Engineer: The target is a CHAP domain-containing protein from a Flavobacteriales bacterium: MSLSRIIEAAENHFNAYQKDCSGYLKKVAGDLFIDLPNYNANGLYDYLAGSPEWENLGKGQAGMTLAVVRAFEGLLVVAAKKESGHGHVAIIVGVEKDGTPLGYWGSIAGIGKKNARLTNSWAKKKFADISYYAYLGVLV

The starting nanobody, numbered sequentially along its chain, is: EVQLVESGGGLVQAGGSLRLFCAASGFDDSEEPAAWLRQAPGKRREWVALILGEDNTLYADSVKDRFTISRDNAKNTVSLQMNSLKPEDTAIYFCARQWDRSERLWGQGTQVTVSS

Predicted complex (target, then binder):
Amino acid sequence: MSLSRIIEAAENHFNAYQKDCSGYLKKVAGDLFIDLPNYNANGLYDYLAGSPEWENLGKGQAGMTLAVVRAFEGLLVVAAKKESGHGHVAIIVGVEKDGTPLGYWGSIAGIGKKNARLTNSWAKKKFADISYYAYLGVLV
Amino acid sequence: EVQLVESGGGLVQAGGSLRLFCAASGFDDSEEPAAWLRQAPGKRREWVALILGEDNTLYADSVKDRFTISRDNAKNTVSLQMNSLKPEDTAIYFCARQWDRSERLWGQGTQVTVSS
């Protein structure tokens, strides 16, 4: 799977879905022929965690490291965190030299971000509880 | 014109060593992250090594302590030193370079074949 296809899909849907984190992910995945259920971010978290089509990369620093390397392998990589109320999801596409992931996301609380440091998506203190998943299927 | 070329592959006996090179032209990514990946026949592409900054390197468990990723900013190259090679290291090796945060460049790859 080409990372350029993922970034193209993320760019194409950003303006329409920049205020809707789960809707944004579902639309980007749809462009890649990945069928995600019509859940909110908490529901998508549970789906990704239980799906045999998604590799569970783990949480925290170790999961973040694997997320970056899976993105370099050209896989669709999702960072996800459940919350009471509204969870959040983001697509991981790269990394800064200090190890901070770069991603695309919509945001219910505000305007989403394109190709931005993941510290703009979650406060740094939340990072221990972020989970990461990579899609294992072959894109056509 | 931006170009990225992998080289240094070849046939080597098990236990031997090989050094791969990833040369870039048309851009300067001296502080951008770079990676080596490999793809064996019938398998998906897998990560081998990542260099984030000057001294920040990460390795897949299967190559840890045998492979070393490094960067020569003067030559605009990223290298992979491969020691104690095993037949399971046989693959096409690709260099991935991050450019302008949003660009990933892959070369055509260089074949490494490790005979038993």

Analyst: All structures and changes in binding here are computed predictions, unconfirmed by measurement.

Engineer: Is the binder's Ala35→Ser + Gly53→Pro variant better, worse or a tie?

Analyst: Far worse, by prediction, with no reliable pose. In the parent, CDR1's Ala35 rests against target Phe72, and CDR2's Gly53 grazes target Lys97. A hydroxyl may suit that aromatic surface poorly, or proline may strain the loop.

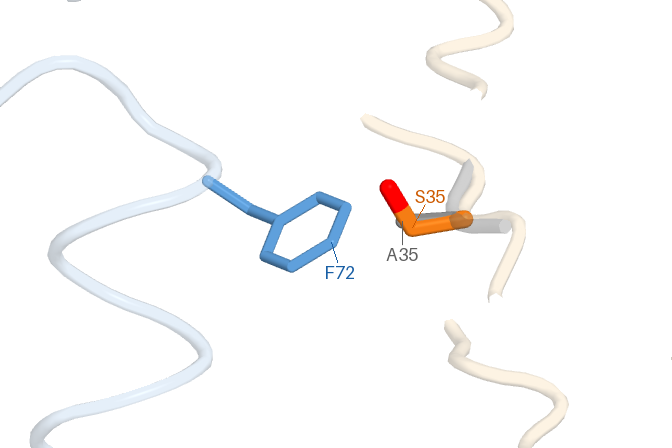
Ala35→Ser is overlaid on the parent's pose near target Phe72, with the old side chain gray, the new orange and the target blue. These views use one predicted model apiece and draw its polar contacts as dashes; only those that persist from model to model count as bonds in the text.

Engineer: Is Leu52→Tyr + Arg104→Ser a stronger binder than the parent, or a weaker one?

Analyst: A much weaker one is predicted, and its placement is uncertain. The parent's Leu52 meets target Val95 and Lys97, while CDR3's Arg104 lies against target Leu3 and Phe72 and hydrogen-bonds to Val93's backbone. Serine probably lacks that reach, and tyrosine may fit badly.

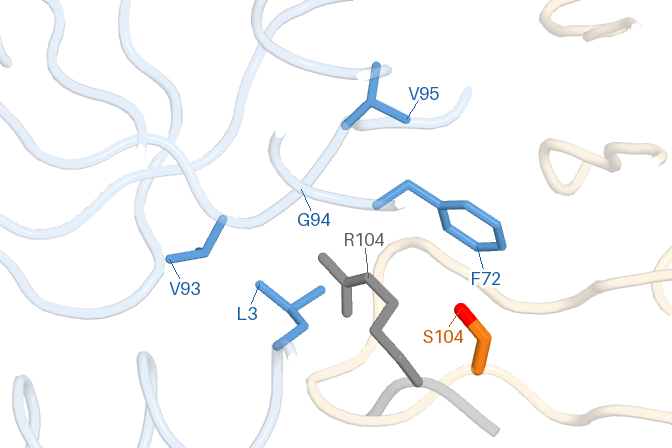
Arg104→Ser is shown with target Leu3, Phe72 and Val93.

Engineer: Does Leu50→Ile + Arg101→Asp make the binder stickier?

Analyst: No, far less sticky in the prediction, with no dependable pose. The parent's Leu50 contacts target Phe72, and its Arg101 touches target Leu102 and forms a salt bridge with Glu96. Aspartate could repel that glutamate, though the isoleucine may also matter.

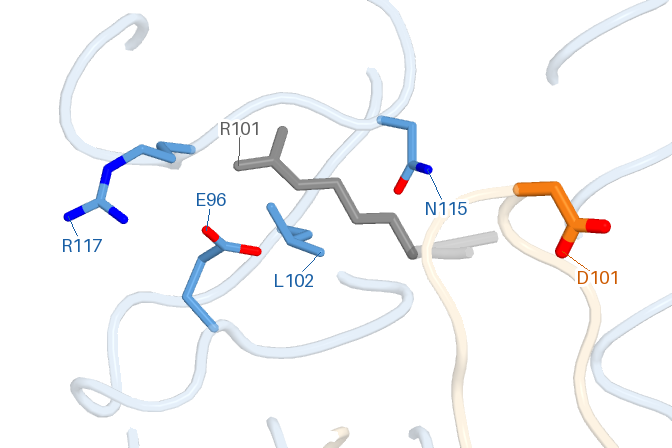
Arg101→Asp is overlaid on the parent's pose near target Glu96 and Leu102.

Engineer: How would you tag Gly53→Trp + Leu58→Ser: better, worse or tie?

Analyst: Far worse, as modelled, and it cannot be placed confidently. The original residues only brush target Lys97 and Thr65, respectively, so lost contacts explain little. Tryptophan may crowd the loop.

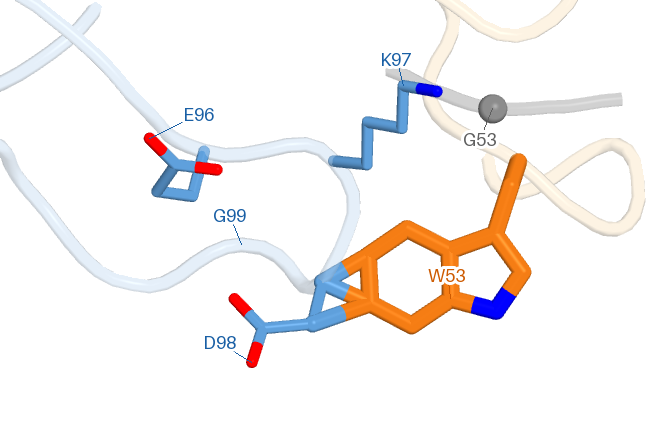
Gly53→Trp appears beside target Glu96 through Gly99.

Engineer: Is Leu50→Thr + Asn56→Ile stronger or weaker?

Analyst: Much weaker, by prediction. Binder Leu50's contact with target Phe72 disappears, as does Asn56's light touch on target Lys97, and neither replacement engages steadily. Lys97's salt bridge shifts from binder Glu31 to Glu32. Uncovering Phe72 is a plausible cost.

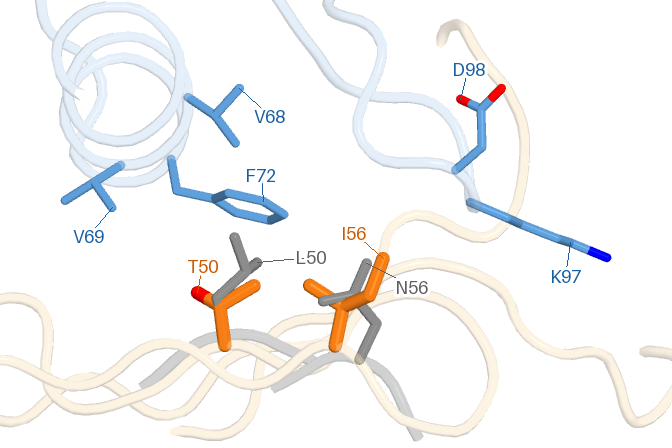
Leu50→Thr + Asn56→Ile is shown with target Phe72 and Lys97.

Engineer: Does Leu58→Tyr + Ser102→Leu make it stickier?

Analyst: No, it is predicted to be about equally sticky, so the parent stays. The larger side chains make firmer contact with target Thr65 and Asn115, respectively. Losses elsewhere may offset that, including binder Glu31's salt bridge and binder Trp106's contact with target Glu73.

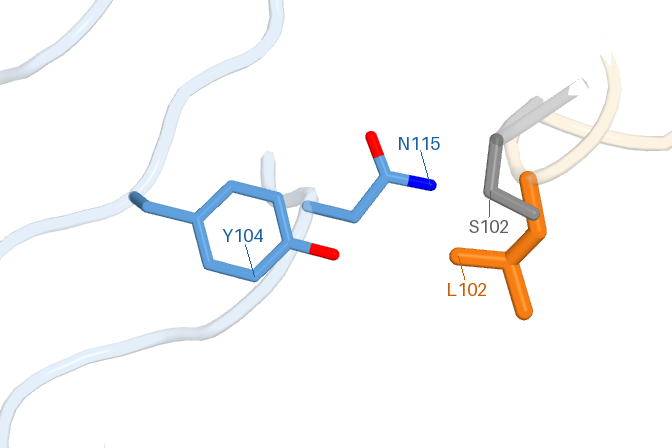
Ser102→Leu appears with target Tyr104 and Asn115.

Engineer: Better, worse or tie for Arg101→Gly + Arg104→Phe?

Analyst: Worse, as computed. Binder Phe104 keeps arginine's contacts with target Leu3 and Phe72 but loses the hydrogen bond to Val93. Binder Gly101 gives up target Glu96 and Leu102. The new ring apparently cannot repay those losses.

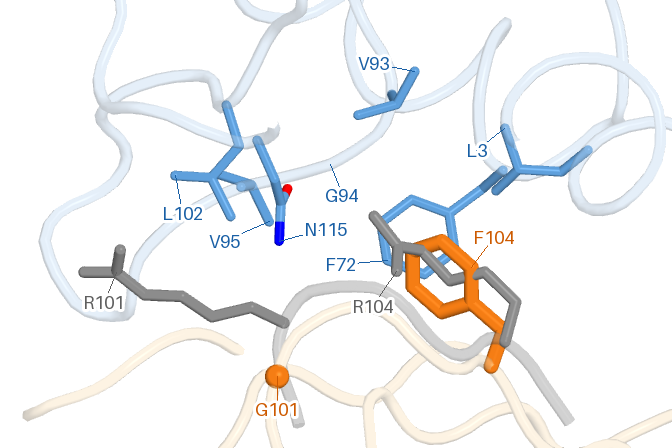
Arg101→Gly + Arg104→Phe is shown with target Leu3, Phe72 and Leu102.

Engineer: Which describes Glu103→Gly + Arg104→Phe, stronger or weaker?

Analyst: Stronger, by prediction, and it becomes the parent. Binder Glu103 has no steady contact, while its replacement skims target Ile7 and Val93. Phe104 trades arginine's hydrogen bond for a seat against target Ala71, Phe72, Val93 and Gly94. The previous trial has the same phenylalanine, so context matters: the neighbouring glycine may let the ring settle, and keeping binder Arg101 may help.

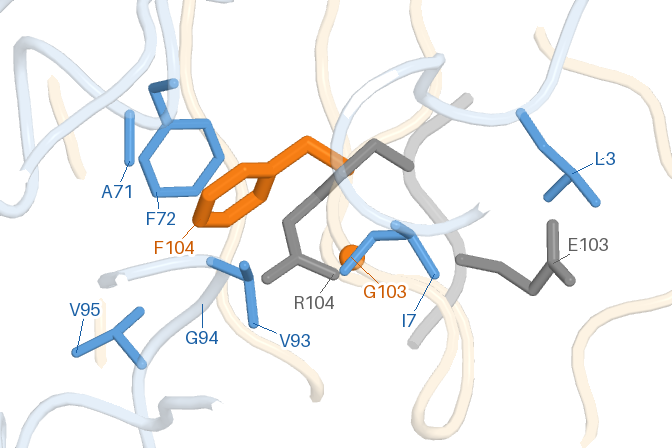
Glu103→Gly + Arg104→Phe appears with target Ile7, Ala71, Phe72 and Val93.

Engineer: Does Gly53→Ser + Ser102→Pro make this parent stickier?

Analyst: Yes, stickier in the prediction, and both substitutions carry forward. Binder Ser102 only grazes target Ile7 and Asn115, whereas proline nestles against both and target Tyr104, perhaps also stiffening CDR3. Binder position 53 still just brushes target Lys97. The contacts point to proline, but neither substitution is tried alone.

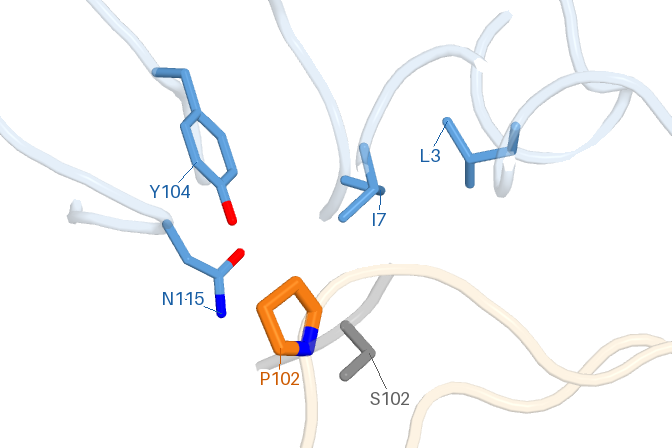
Ser102→Pro is shown with target Ile7, Tyr104 and Asn115.

Engineer: What tag does Leu52→Tyr + Leu58→His get?

Analyst: Far worse, as modelled. Binder Tyr52 keeps leucine's contact with target Val95 and adds Val68 and Gly99, while binder His58 leans more firmly on target Thr65. Binder Phe104 loses target Val93, but the contacts do not readily explain so large a drop.

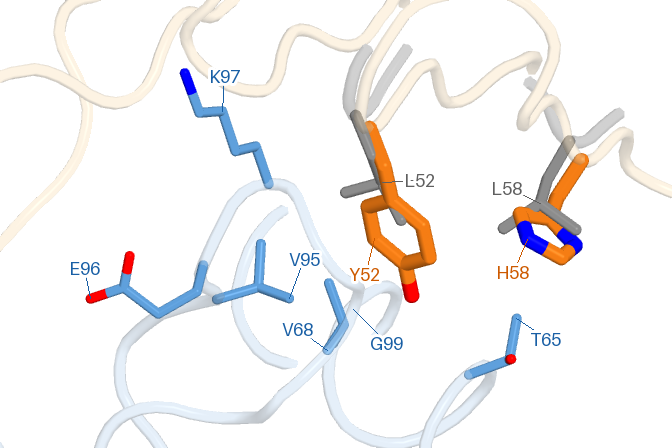
Leu52→Tyr + Leu58→His appears with target Thr65, Val68 and Val95.

Engineer: Is Leu52→Asn + Gly103→Ala stronger or weaker than the parent?

Analyst: Much weaker, by prediction, with no trustworthy pose. Polar asparagine replaces the leucine covering target Val95, which probably prefers a nonpolar partner. Alanine adds a methyl where glycine skims target Leu3, Ile7 and Val93, and may restrict the loop.

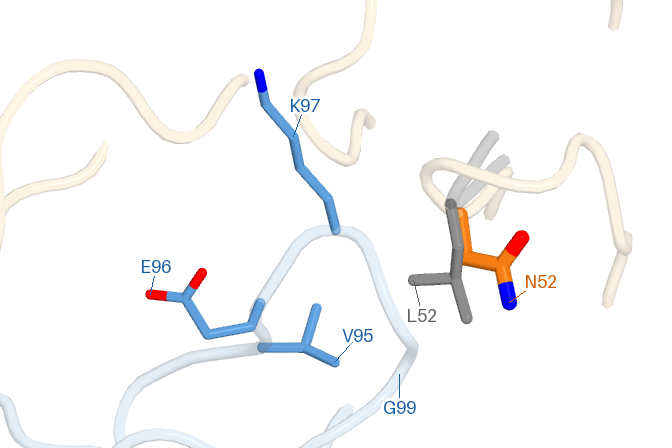
Leu52→Asn is shown with target Val95 and Lys97.

Engineer: Is the binder stickier with Pro33→Ile + Phe104→Asp?

Analyst: No, far less sticky, as computed. Binder Asp104 keeps target Leu3 and hydrogen-bonds to Ser4, but abandons Ala71, Phe72, Val93 and Gly94. Binder Ala35 and Ala96 also lose Phe72, although Ile33 adds target Glu96 to proline's contacts. A carboxylate probably suits this hydrophobic patch poorly.

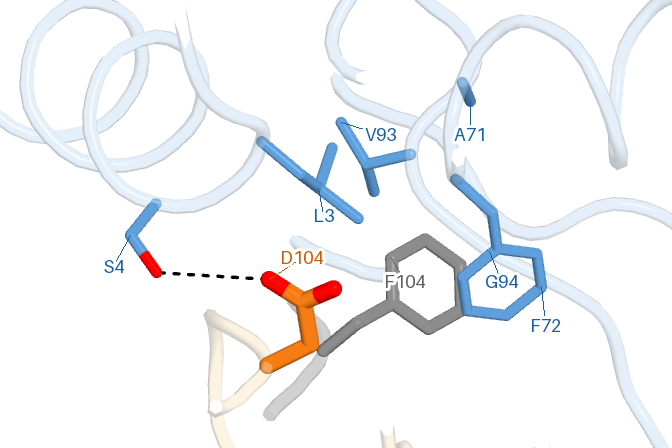
Phe104→Asp appears with target Leu3, Ser4 and Phe72.

Engineer: Is Pro33→Trp + Pro102→Gly better, worse or tied?

Analyst: Far worse in the prediction, and its docking is unresolved. The parent's Pro33 sits against target Val95 and Lys97, and its Pro102 against target Ile7, Tyr104 and Asn115. Tryptophan may be too bulky, while glycine removes both surface and rigidity.

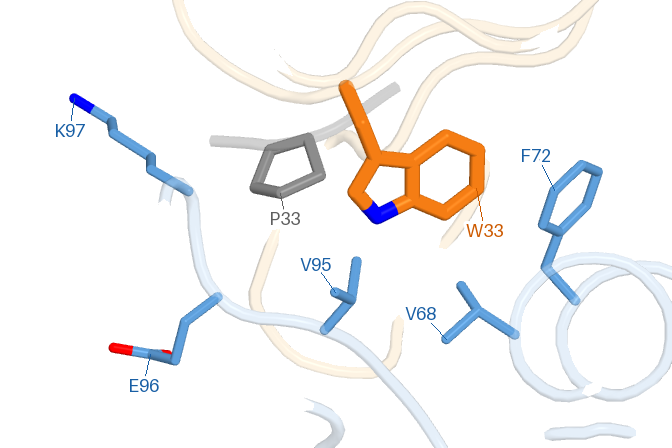
Pro33→Trp is shown with target Phe72, Val95 and Lys97.

Engineer: Stronger or weaker for Pro33→Ile + Gly103→Lys?

Analyst: Much weaker, as modelled. Ile33 again adds target Glu96, and Lys103 presses on target Ile7, which glycine only skims. However, binder Ala35 and Ala96 leave target Phe72, and binder Gln98 loses its hydrogen bond to target Val95. Both Ile33 variants lose those alanine contacts, suggesting that isoleucine may prop the surfaces apart.

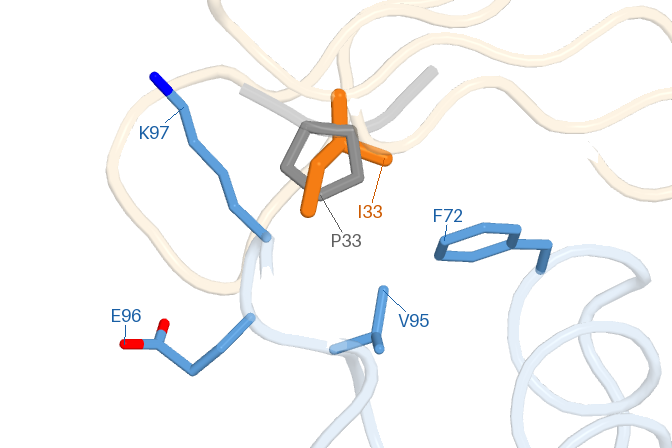
Pro33→Ile appears with target Phe72, Val95 and Glu96.

Engineer: Does Leu50→Arg + Leu52→Ile make it stickier?

Analyst: No, far less sticky by prediction, with no convincing pose. The parent's leucines cover target Phe72 and Val95, respectively. Arginine may bury a charge there, and isoleucine's branching near the backbone may alter the fit.

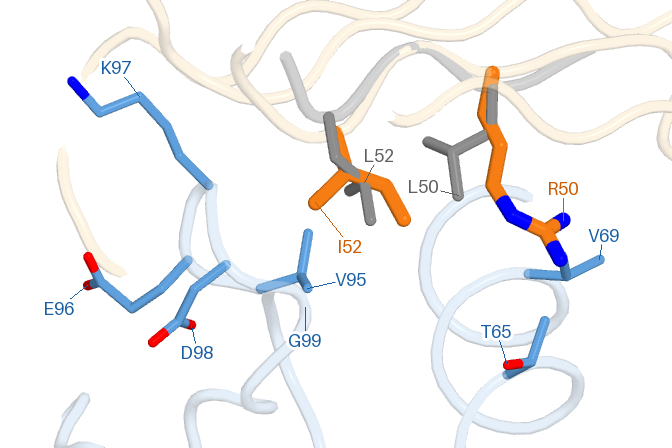
Leu50→Arg + Leu52→Ile is overlaid on the parent's pose near target Val69 and Val95.

Engineer: Which design is best overall?

Analyst: The one carrying Gly53→Ser + Ser102→Pro + Glu103→Gly + Arg104→Phe. It is predicted to bind far better than the start, with a confidently modelled interface: EVQLVESGGGLVQAGGSLRLFCAASGFDDSEEPAAWLRQAPGKRREWVALILSEDNTLYADSVKDRFTISRDNAKNTVSLQMNSLKPEDTAIYFCARQWDRPGFLWGQGTQVTVSS

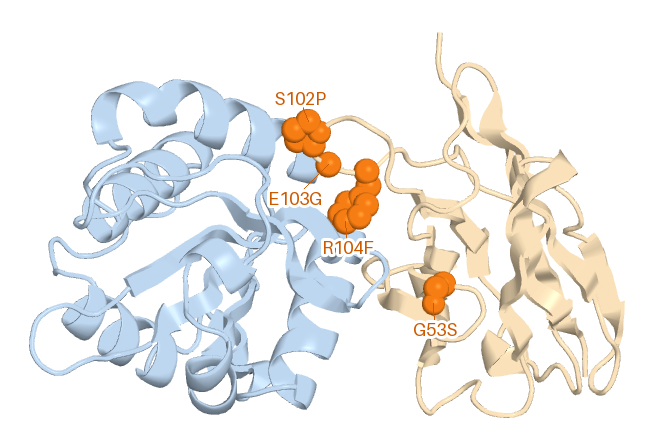
The final complex shows the target in pale blue, the binder in pale orange and the substituted side chains as orange spheres.

Engineer: What does this target want from a binder?

Analyst: The predictions favor close nonpolar cover of target Phe72, supplied by binder Ala35, Leu50, Ala96, Phe104 and Trp106. In CDR3, they favor proline at 102, glycine at 103 and an aromatic ring at 104. Binder Pro33 and Leu52 cover target Val95, whose backbone hydrogen-bonds with binder Gln98. Binder Glu31 pairs with target Lys97, and framework Trp47 meets target Val69 and Glu73.

They disfavor variants with polar residues at binder positions 35 or 50, serine or aspartate at 104, bulk at 33, or replacements for Leu52. Since every trial pairs two substitutions, these preferences are inferences. New contacts seem to help little when the fit around target Phe72 loosens.